# Reshaping a minibinder for the UPF0102 protein DealDRAFT_1984

The starting design is a 75-residue helical minibinder that rests its second and third helices against DealDRAFT_1984, a UPF0102 protein from Bacillota. Every structure and binding outcome here comes from computation, not measurement.

Target sequence: MKTLGQKGEELAVDHLRRAGYLILARNWRCERGEIDIVAKAGNILVFVEVKTRRSSRLGTPQEAVDFRKQEKLRHLAYRFINATGITAAEYRFDVAAVNAKNNTVTIIKNAF

Starting binder: NFFYEIFKKYSREELQDLYEAYFQQFANAREELAEYEGKGDKKKVAEVEAKIELLQEILAVLEQLVKEKFEAENQ

The predicted pose of the binder on its target:
């Protein structure tokens, strides 16, 4: 049985694949945390945070990734790059906003 | 290229699945390399280095094919 988070990540991966992204890794972990999705958009290495909701409540302000989470994700990205040796001309942090009720995905580029 | 000829028959979806699987093997091999380097096990280091080189070639071919097929689908 898939959790809400697992469904959200699968929807986000499918969306990214259809948009021409190359998926490198999912749920990449180290001692300090996890990156939900690592992908490439052309020559841009993209680190994607997946935010999934079951509610269809419209007008709710989109949850921001706070400064501490942003710093943590930047550090995790650095660890990923060092561990794998992957290089890119540019690095980017995106949010995949997933509505699990209607299976829609919105990518917020350069979210932080 | 030997791997190009092998993999070009697969669909873009299949190639993407293969890429993720080989990338995981590549990432695991880099961890193994660091471990054996720390132990000073020269024979294992050489074996893992050869594995990494092979995996890098495969990943480069898969990335190329995924890109080519995406472009063909969207012309």
């Amino acid at each position: 049985m898939k959790t809400l988070g697992q469904k959200g990540e699968e929807l986000a991966v499918d969306h990214l694949r259809r948009a021409g992204y190359l998926i490198l890794a999912r749920n990449w972990r180290c001692e300090r945390g996890e990156i939900d999705i690592v992908a490439k958009a052309g020559n841009i290495l993209v680190f994607v945070e997946v935010k999934t909701r079951r509610s269809s409540r419209l007008g709710t302000p989109q949850e921001a990734v706070d400064f501490r989470k942003q710093e943590k994700l930047r550090h995790l990205a650095y660890r990923f790059i060092n561990a794998t040796g992957i290089t890119a001309a540019e690095y980017r942090f995106d949010v995949a906003a997933v509505n699990a009720k209607n299976n829609t995905v919105t990518i917020i580029k350069n979210a932080f | 290229n030997f791997f190009y000829e092998i993999f070009k028959k697969y669909s873009r979806e299949e190639l993407q699945d293969l890429y993720e699987a080989y990338f995981q093997q590549f990432a695991n091999a880099r961890e193994e390399l660091a471990e054996y380097e720390g132990k000073g096990d020269k024979k294992k280091v050489a074996e893992v280095e050869a594995k990494i080189e092979l995996l890098q070639e495969i990943l480069a071919v898969l990335e190329q094919l995924v890109k080519e097929k995406f472009e063909a689908e969207n012309q």

Along binder helix 2, R12 and Q16 hydrogen-bond to the target's backbone, while D17 and E20 form salt bridges with target arginines. Binder Y19 and F23 cover a largely hydrophobic patch made of target L22, L24, F80, T84 and I86. From helix 3, E63, V66 and F70 reach the area around target L22. Each round mutates the template, the best binder so far.

## Round 1

Problem: Is the interaction likely to be reinforced by E to F at position 13, Y to R at position 19 and F to Y at position 23?

Solution: No, it is likely badly undermined, and no reliable pose emerges. Binder Y19 and F23 normally cover the hydrophobic patch, which may be a poor place for a charge or an extra hydroxyl. The template stays.

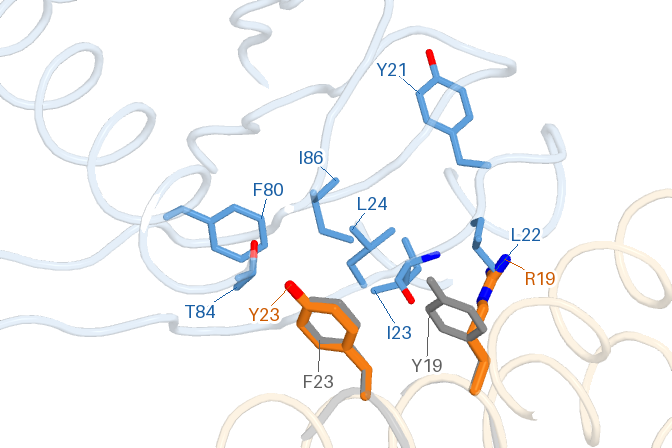
F to Y at position 23 and Y to R at position 19, overlaid on the earlier pose, with old side chains gray, new ones orange and target residues, including L22, L24 and F80, blue. Throughout, dashed lines are the polar contacts of just the one model drawn; the description keeps to bonds found in a majority of the models.

## Round 2

Problem: Are F to M at position 23 and F to Y at position 26 bad news for binding?

Solution: Yes, predicted binding suffers greatly. Both original phenylalanines lean on target T84, but the variant cannot be placed confidently, leaving the cause unclear. Neither mutation is kept.

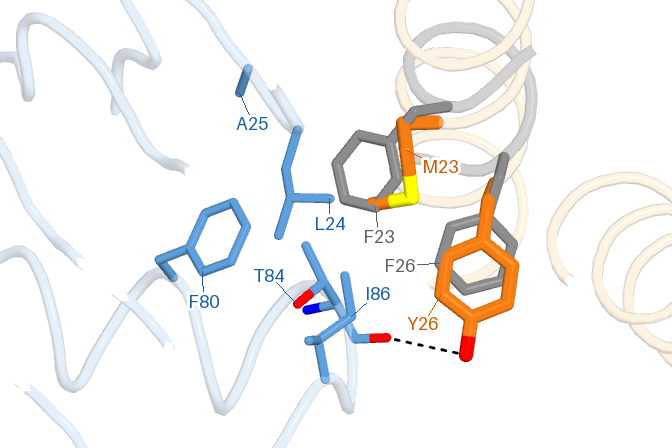
F to M at position 23 and F to Y at position 26, near target L24, F80 and T84.

## Round 3

Problem: Would D to A at position 17, E to Y at position 20 and F to W at position 23 make the binder better?

Solution: Probably not; it looks far worse and has no dependable pose. Both acids that pair with target R17 disappear, and tryptophan may crowd the hydrophobic patch. The template holds.

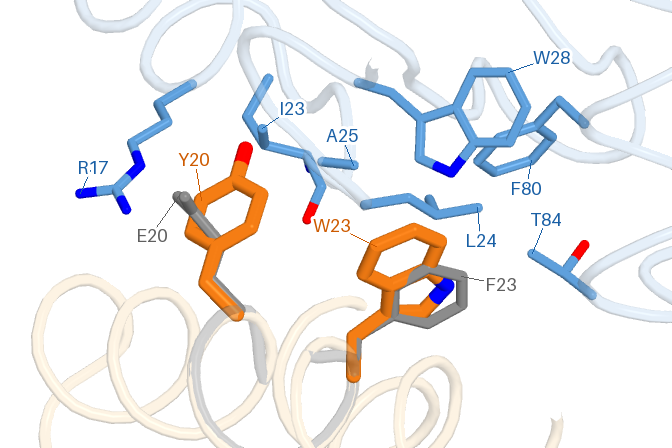
F to W at position 23 and E to Y at position 20, overlaid on the earlier pose near target R17, L24 and F80.

## Round 4

Problem: Are Q to L at position 16, E to R at position 20 and F to Y at position 23 likely to reinforce the interaction?

Solution: No, they likely weaken it severely and are discarded. The pose is uncertain, but leucine has no side-chain group to hydrogen-bond with target I23, and arginine would face the like charges of target R17 and R26.

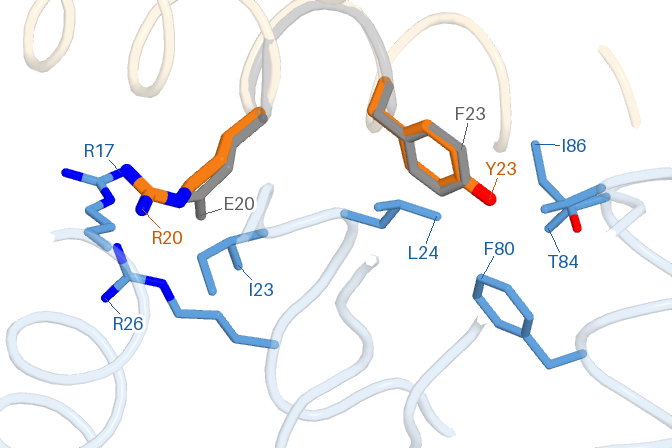
F to Y at position 23 and E to R at position 20, overlaid on the earlier pose near target R17, R26 and F80.

## Round 5

Problem: Do Q to T at position 16 and V to Y at position 66 spell trouble for binding?

Solution: Yes, predicted binding falls steeply, with no convincing pose. Threonine may be too short for glutamine's bond to the target backbone, and tyrosine too bulky where helix 3 meets target L22. The template remains.

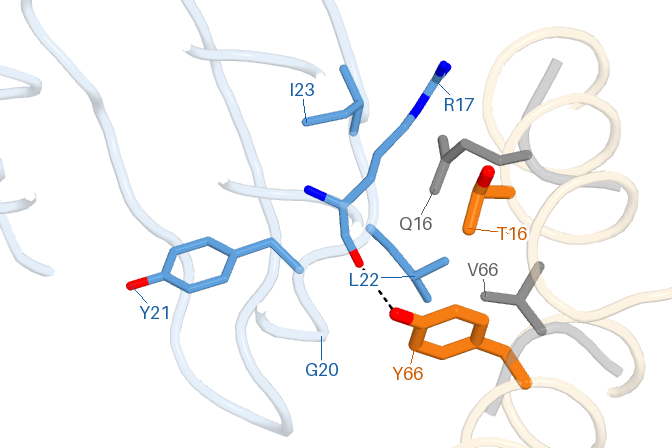
Q to T at position 16 and V to Y at position 66, near target R17, L22 and I23.

## Round 6

Problem: Would E to L at position 13 and A to I at position 27 improve the binder?

Solution: Probably, yes, and both enter the template. Binder L13 only grazes target R17, as the glutamate did. Binder I27 brushes target W28 and T84, where alanine made no lasting contact. Extra hydrophobic reach may help, though such light contacts explain little.

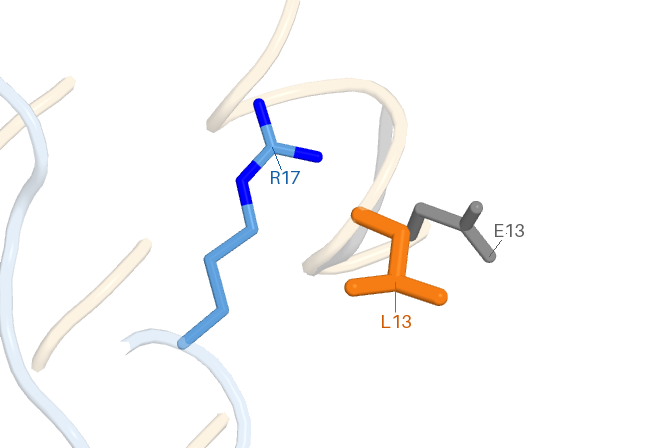
E to L at position 13, beside target R17.

## Round 7

Problem: Is the interaction likely to be strengthened by Q to N at position 16 and Y to H at position 19?

Solution: No, it is likely undermined, so the template stays. Binder N16 bonds to the backbone of target Y21 and I23, but neither it nor binder E20 still nestles against target I23. Binder H19 keeps target L22 and loses L24. Thinner packing along this strand may outweigh contacts gained elsewhere.

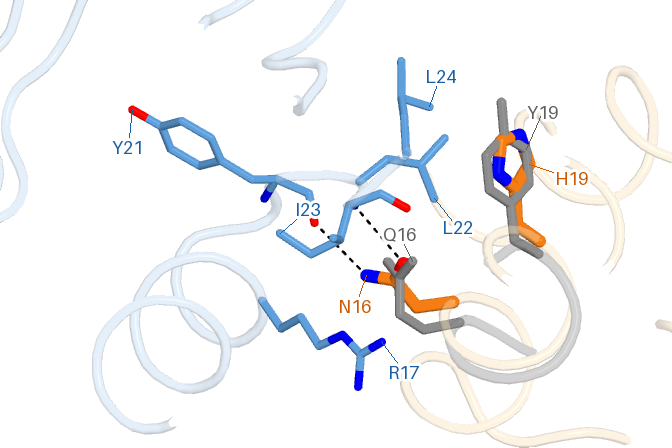
Q to N at position 16 and Y to H at position 19, near target L22, I23 and L24.

## Round 8

Problem: Are L to R at position 13, Y to H at position 19 and R to Q at position 30 bad news for binding?

Solution: No, good news: predicted binding rises, and all three carry forward. Binder R13 gains a salt bridge to target D14, despite lying near the positive target R17. Binder Q30 bonds to the backbone of target T84, where arginine bonded to A83, and binder H19 again touches only target L22. The new polar contacts may offset lost packing, but no single mutation can be credited.

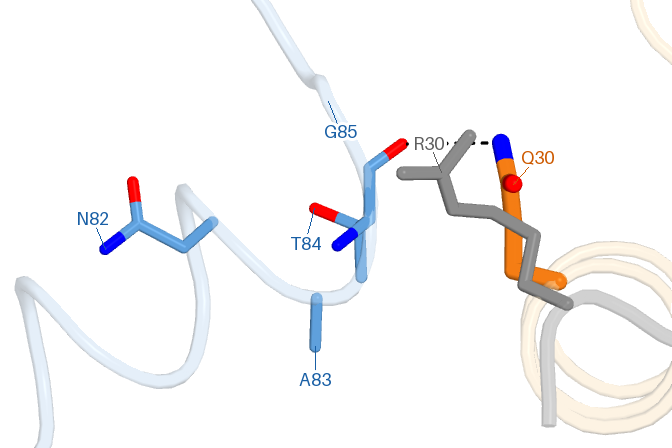
R to Q at position 30, near target A83 and T84.

## Round 9

Problem: Would R to L at position 13 and Q to N at position 16 make the binder better?

Solution: Probably not; it looks far worse and is dropped. Leucine gives up the salt bridge to target D14. The shorter asparagine bonds to the backbone of target Y21 and I23 instead of R17 and Y21. As in round 7, binder E20 loses contact with target I23, suggesting that asparagine disturbs the local fit.

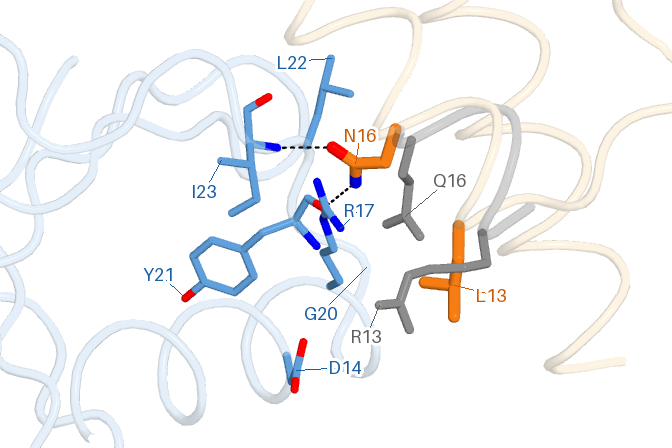
Q to N at position 16 and R to L at position 13, near target D14, R17 and Y21.

## Round 10

Problem: Are Q to N at position 16 and E to G at position 20 likely to reinforce the interaction?

Solution: No, they likely undermine it greatly, leaving no trustworthy pose. Besides the shortened amide at position 16, glycine removes the salt bridges to target R17 and R26 and may loosen helix 2. The template stands.

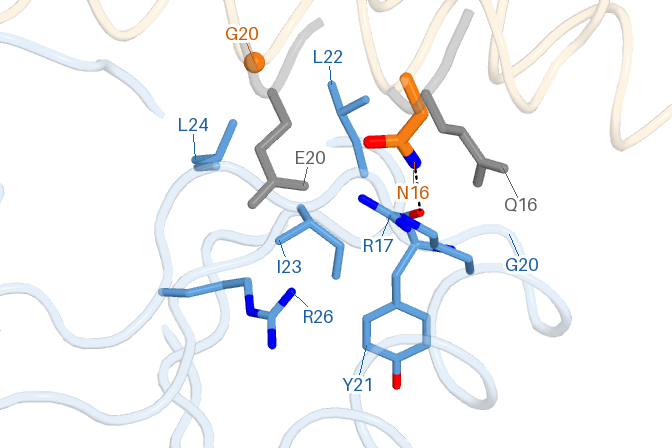
Q to N at position 16 and E to G at position 20, near target R17, I23 and R26.

## Round 11

Problem: Do E to Q at position 20, V to A at position 45 and E to A at position 53 hurt binding?

Solution: Yes, predicted binding suffers heavily, and none is kept. Binder Q20 still touches target I23 and hydrogen-bonds to target R17, but both salt bridges vanish. Positions 45 and 53 in helix 3 make no lasting target contact, so the lost charge at position 20 is the likeliest cause, though effects on the fold are possible.

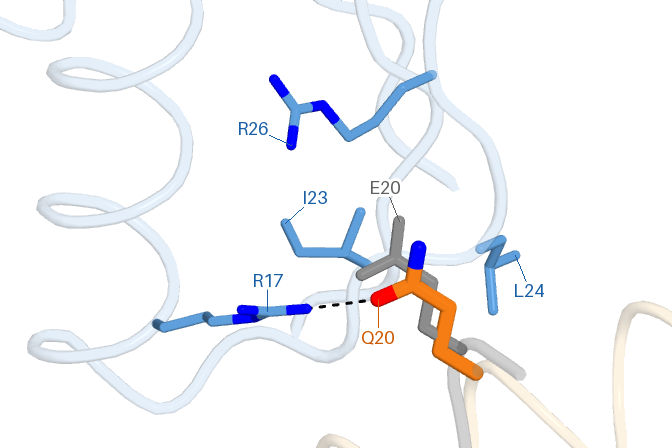
E to Q at position 20, near target R17, I23 and R26.

## Round 12

Problem: Would R to Q at position 12, E to Q at position 20 and F to L at position 70 improve the binder?

Solution: Probably not; it looks far worse and lacks a reliable pose. Position 20 again loses its charge, while the shorter side chains at 12 and 70 may miss the backbone of target R17 and the surface at target A19 and G20. The template is unchanged.

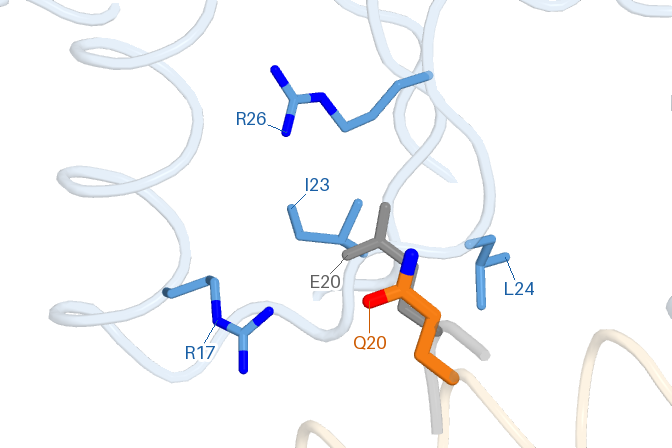
E to Q at position 20, with target R17, L24 and R26.

## Round 13

Problem: Is the interaction likely to be reinforced by F to Y at position 2, R to L at position 13 and F to M at position 23?

Solution: Yes, likely reinforced, and this becomes the template. Binder Y2, in helix 1, and L13 make no lasting target contact, so the bridge to target D14 appears dispensable. Binder M23 keeps target L24 and I86 but leaves F80. Binder F26 shifts from target T84 to I86, and binder I27 settles on target T84. Flexible methionine may let these neighbors fit better, though its effect is not isolated.

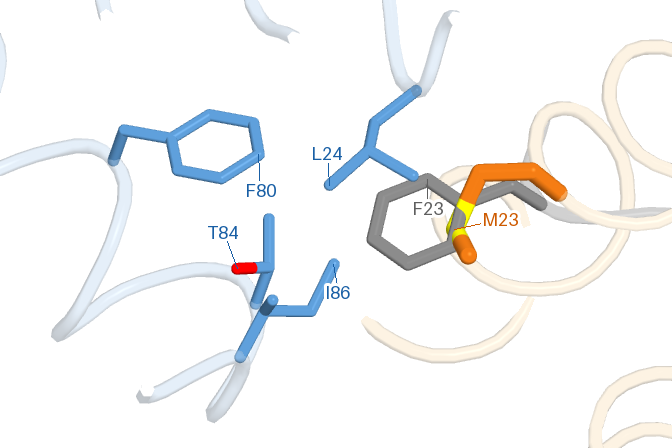
F to M at position 23, near target L24, F80 and I86.

## Round 14

Problem: Are R to Q at position 12, Q to M at position 16 and Q to M at position 30 bad news for binding?

Solution: Yes, predicted binding drops sharply, and the pose becomes uncertain. Binder Q30 only skims the target, so losing the bonds from binder R12 and Q16 to the target backbone seems the likelier cost. The template stays.

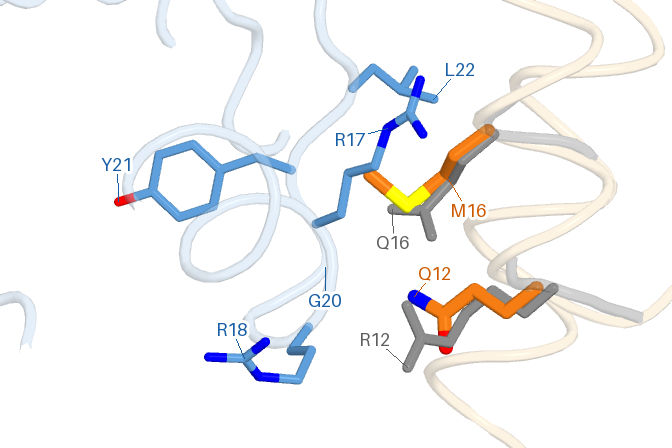
Q to M at position 16 and R to Q at position 12, overlaid on the earlier pose near target R17 and Y21.

## Round 15

Problem: Would H to Y at position 19, I to A at position 27 and Q to M at position 30 make the binder better?

Solution: Probably not; it looks worse and is set aside. Tyrosine extends from target L22 to I23 and L24, and methionine rests on target T84, but alanine loses isoleucine's hold on that threonine. The added contacts apparently fail to compensate.

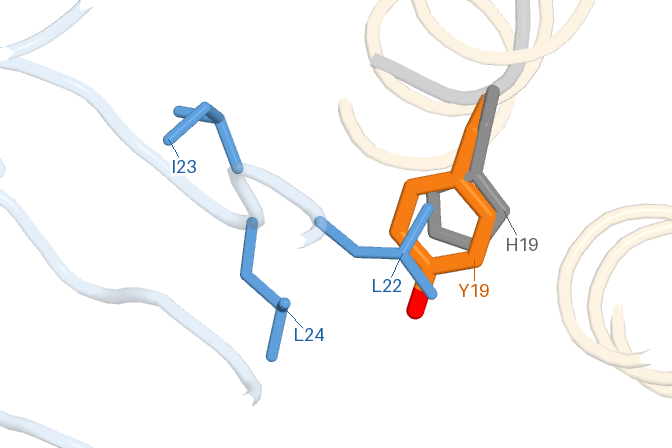
H to Y at position 19, beside target L22, I23 and L24.

## Round 16

Problem: Are H to Y at position 19, M to F at position 23 and I to A at position 27 likely to strengthen the interaction?

Solution: No, they likely weaken it greatly, so the template holds. Tyrosine regains target L24, and phenylalanine reaches target F80 and T84. However, binder A27 only grazes target T84, and binder F26 leaves target I86. This suggests that positions 23, 26 and 27 pack as a group.

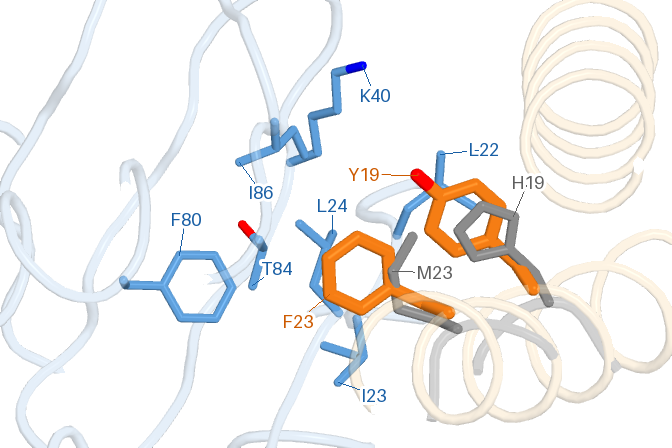
M to F at position 23 and H to Y at position 19, near target L22, L24, F80 and I86.

## Round 17

Problem: Do L to A at position 15, H to F at position 19 and V to T at position 48 spell trouble for binding?

Solution: No, the news is neutral: predicted binding is about the same, and the template stays. Positions 15 and 48 make no lasting target contact. Phenylalanine covers target L24 as well as L22, while binder E20 loses its bridge to target R26, changes that may cancel.

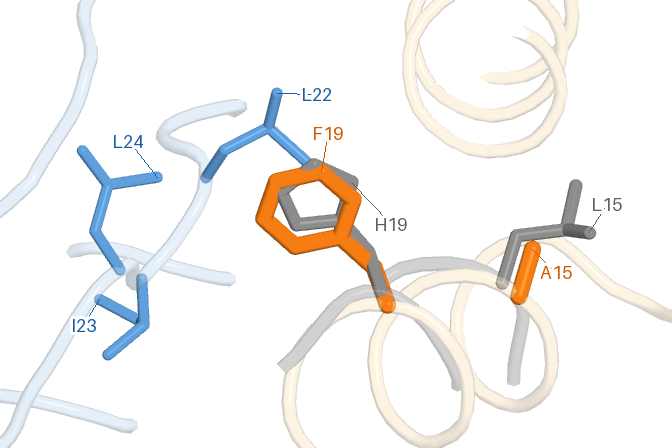
H to F at position 19 and L to A at position 15, with target L22, I23 and L24.

## Round 18

Problem: Would Y to F at position 10, I to A at position 27 and Q to R at position 30 improve the binder?

Solution: Probably not; it looks far worse, with no dependable pose. Position 10 lies in a loop off the interface and binder Q30 makes only glancing contact, so removing isoleucine from target T84 is a plausible cause. None carries forward.

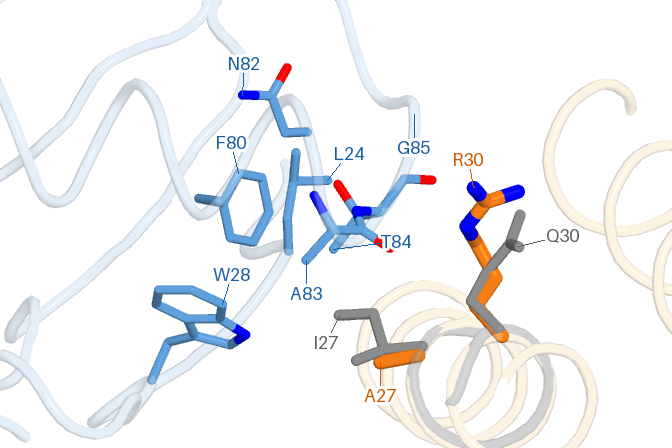
I to A at position 27 and Q to R at position 30, overlaid on the earlier pose near target W28, A83 and T84.

## Round 19

Problem: Is the interaction likely to be reinforced by D to E at position 17 and I to T at position 27?

Solution: No, it is likely badly undermined, and the template stands. Without a reliable pose, the reasons are tentative: the longer acid may pair awkwardly with target R17, and threonine offers target T84 less hydrophobic surface.

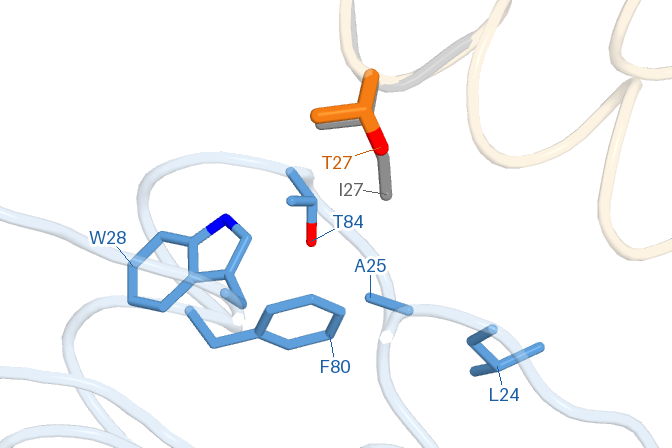
I to T at position 27, overlaid on the earlier pose near target W28, F80 and T84.

## The best design

The round 13 design is the best overall, with predicted binding far better than at the start. It carries F to Y at position 2, E to L at position 13, Y to H at position 19, F to M at position 23, A to I at position 27 and R to Q at position 30.

Final binder: NYFYEIFKKYSRLELQDLHEAYMQQFINAQEELAEYEGKGDKKKVAEVEAKIELLQEILAVLEQLVKEKFEAENQ

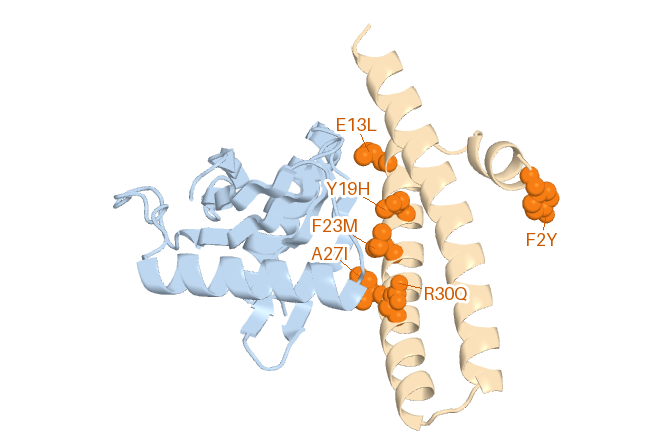
The final complex, with the target pale blue, the binder pale orange and side chains that differ from the start as orange spheres.

## What this target wants

The predictions favor a helix 2 with a polar stretch followed by a hydrophobic one. In the first, binder R12 and Q16 bond to the target backbone, binder D17 pairs with target R17, and binder E20 bridges target R17 and R26. In the second, binder M23, F26 and I27 cover target L24, I86 and T84. Position 19 suits a ring against target L22, with histidine and phenylalanine both appearing workable. From helix 3, E63 pairs with target K40, V66 touches target L22, and F70 covers target A19 and G20.

The predictions disfavor removing the acid at position 20, replacing binder Q16 or shrinking binder I27, and every variant altering binder R12 or D17 also fares poorly. Because mutations always come in groups, these lessons depend on context: methionine at position 23 appears in both a large loss and a gain.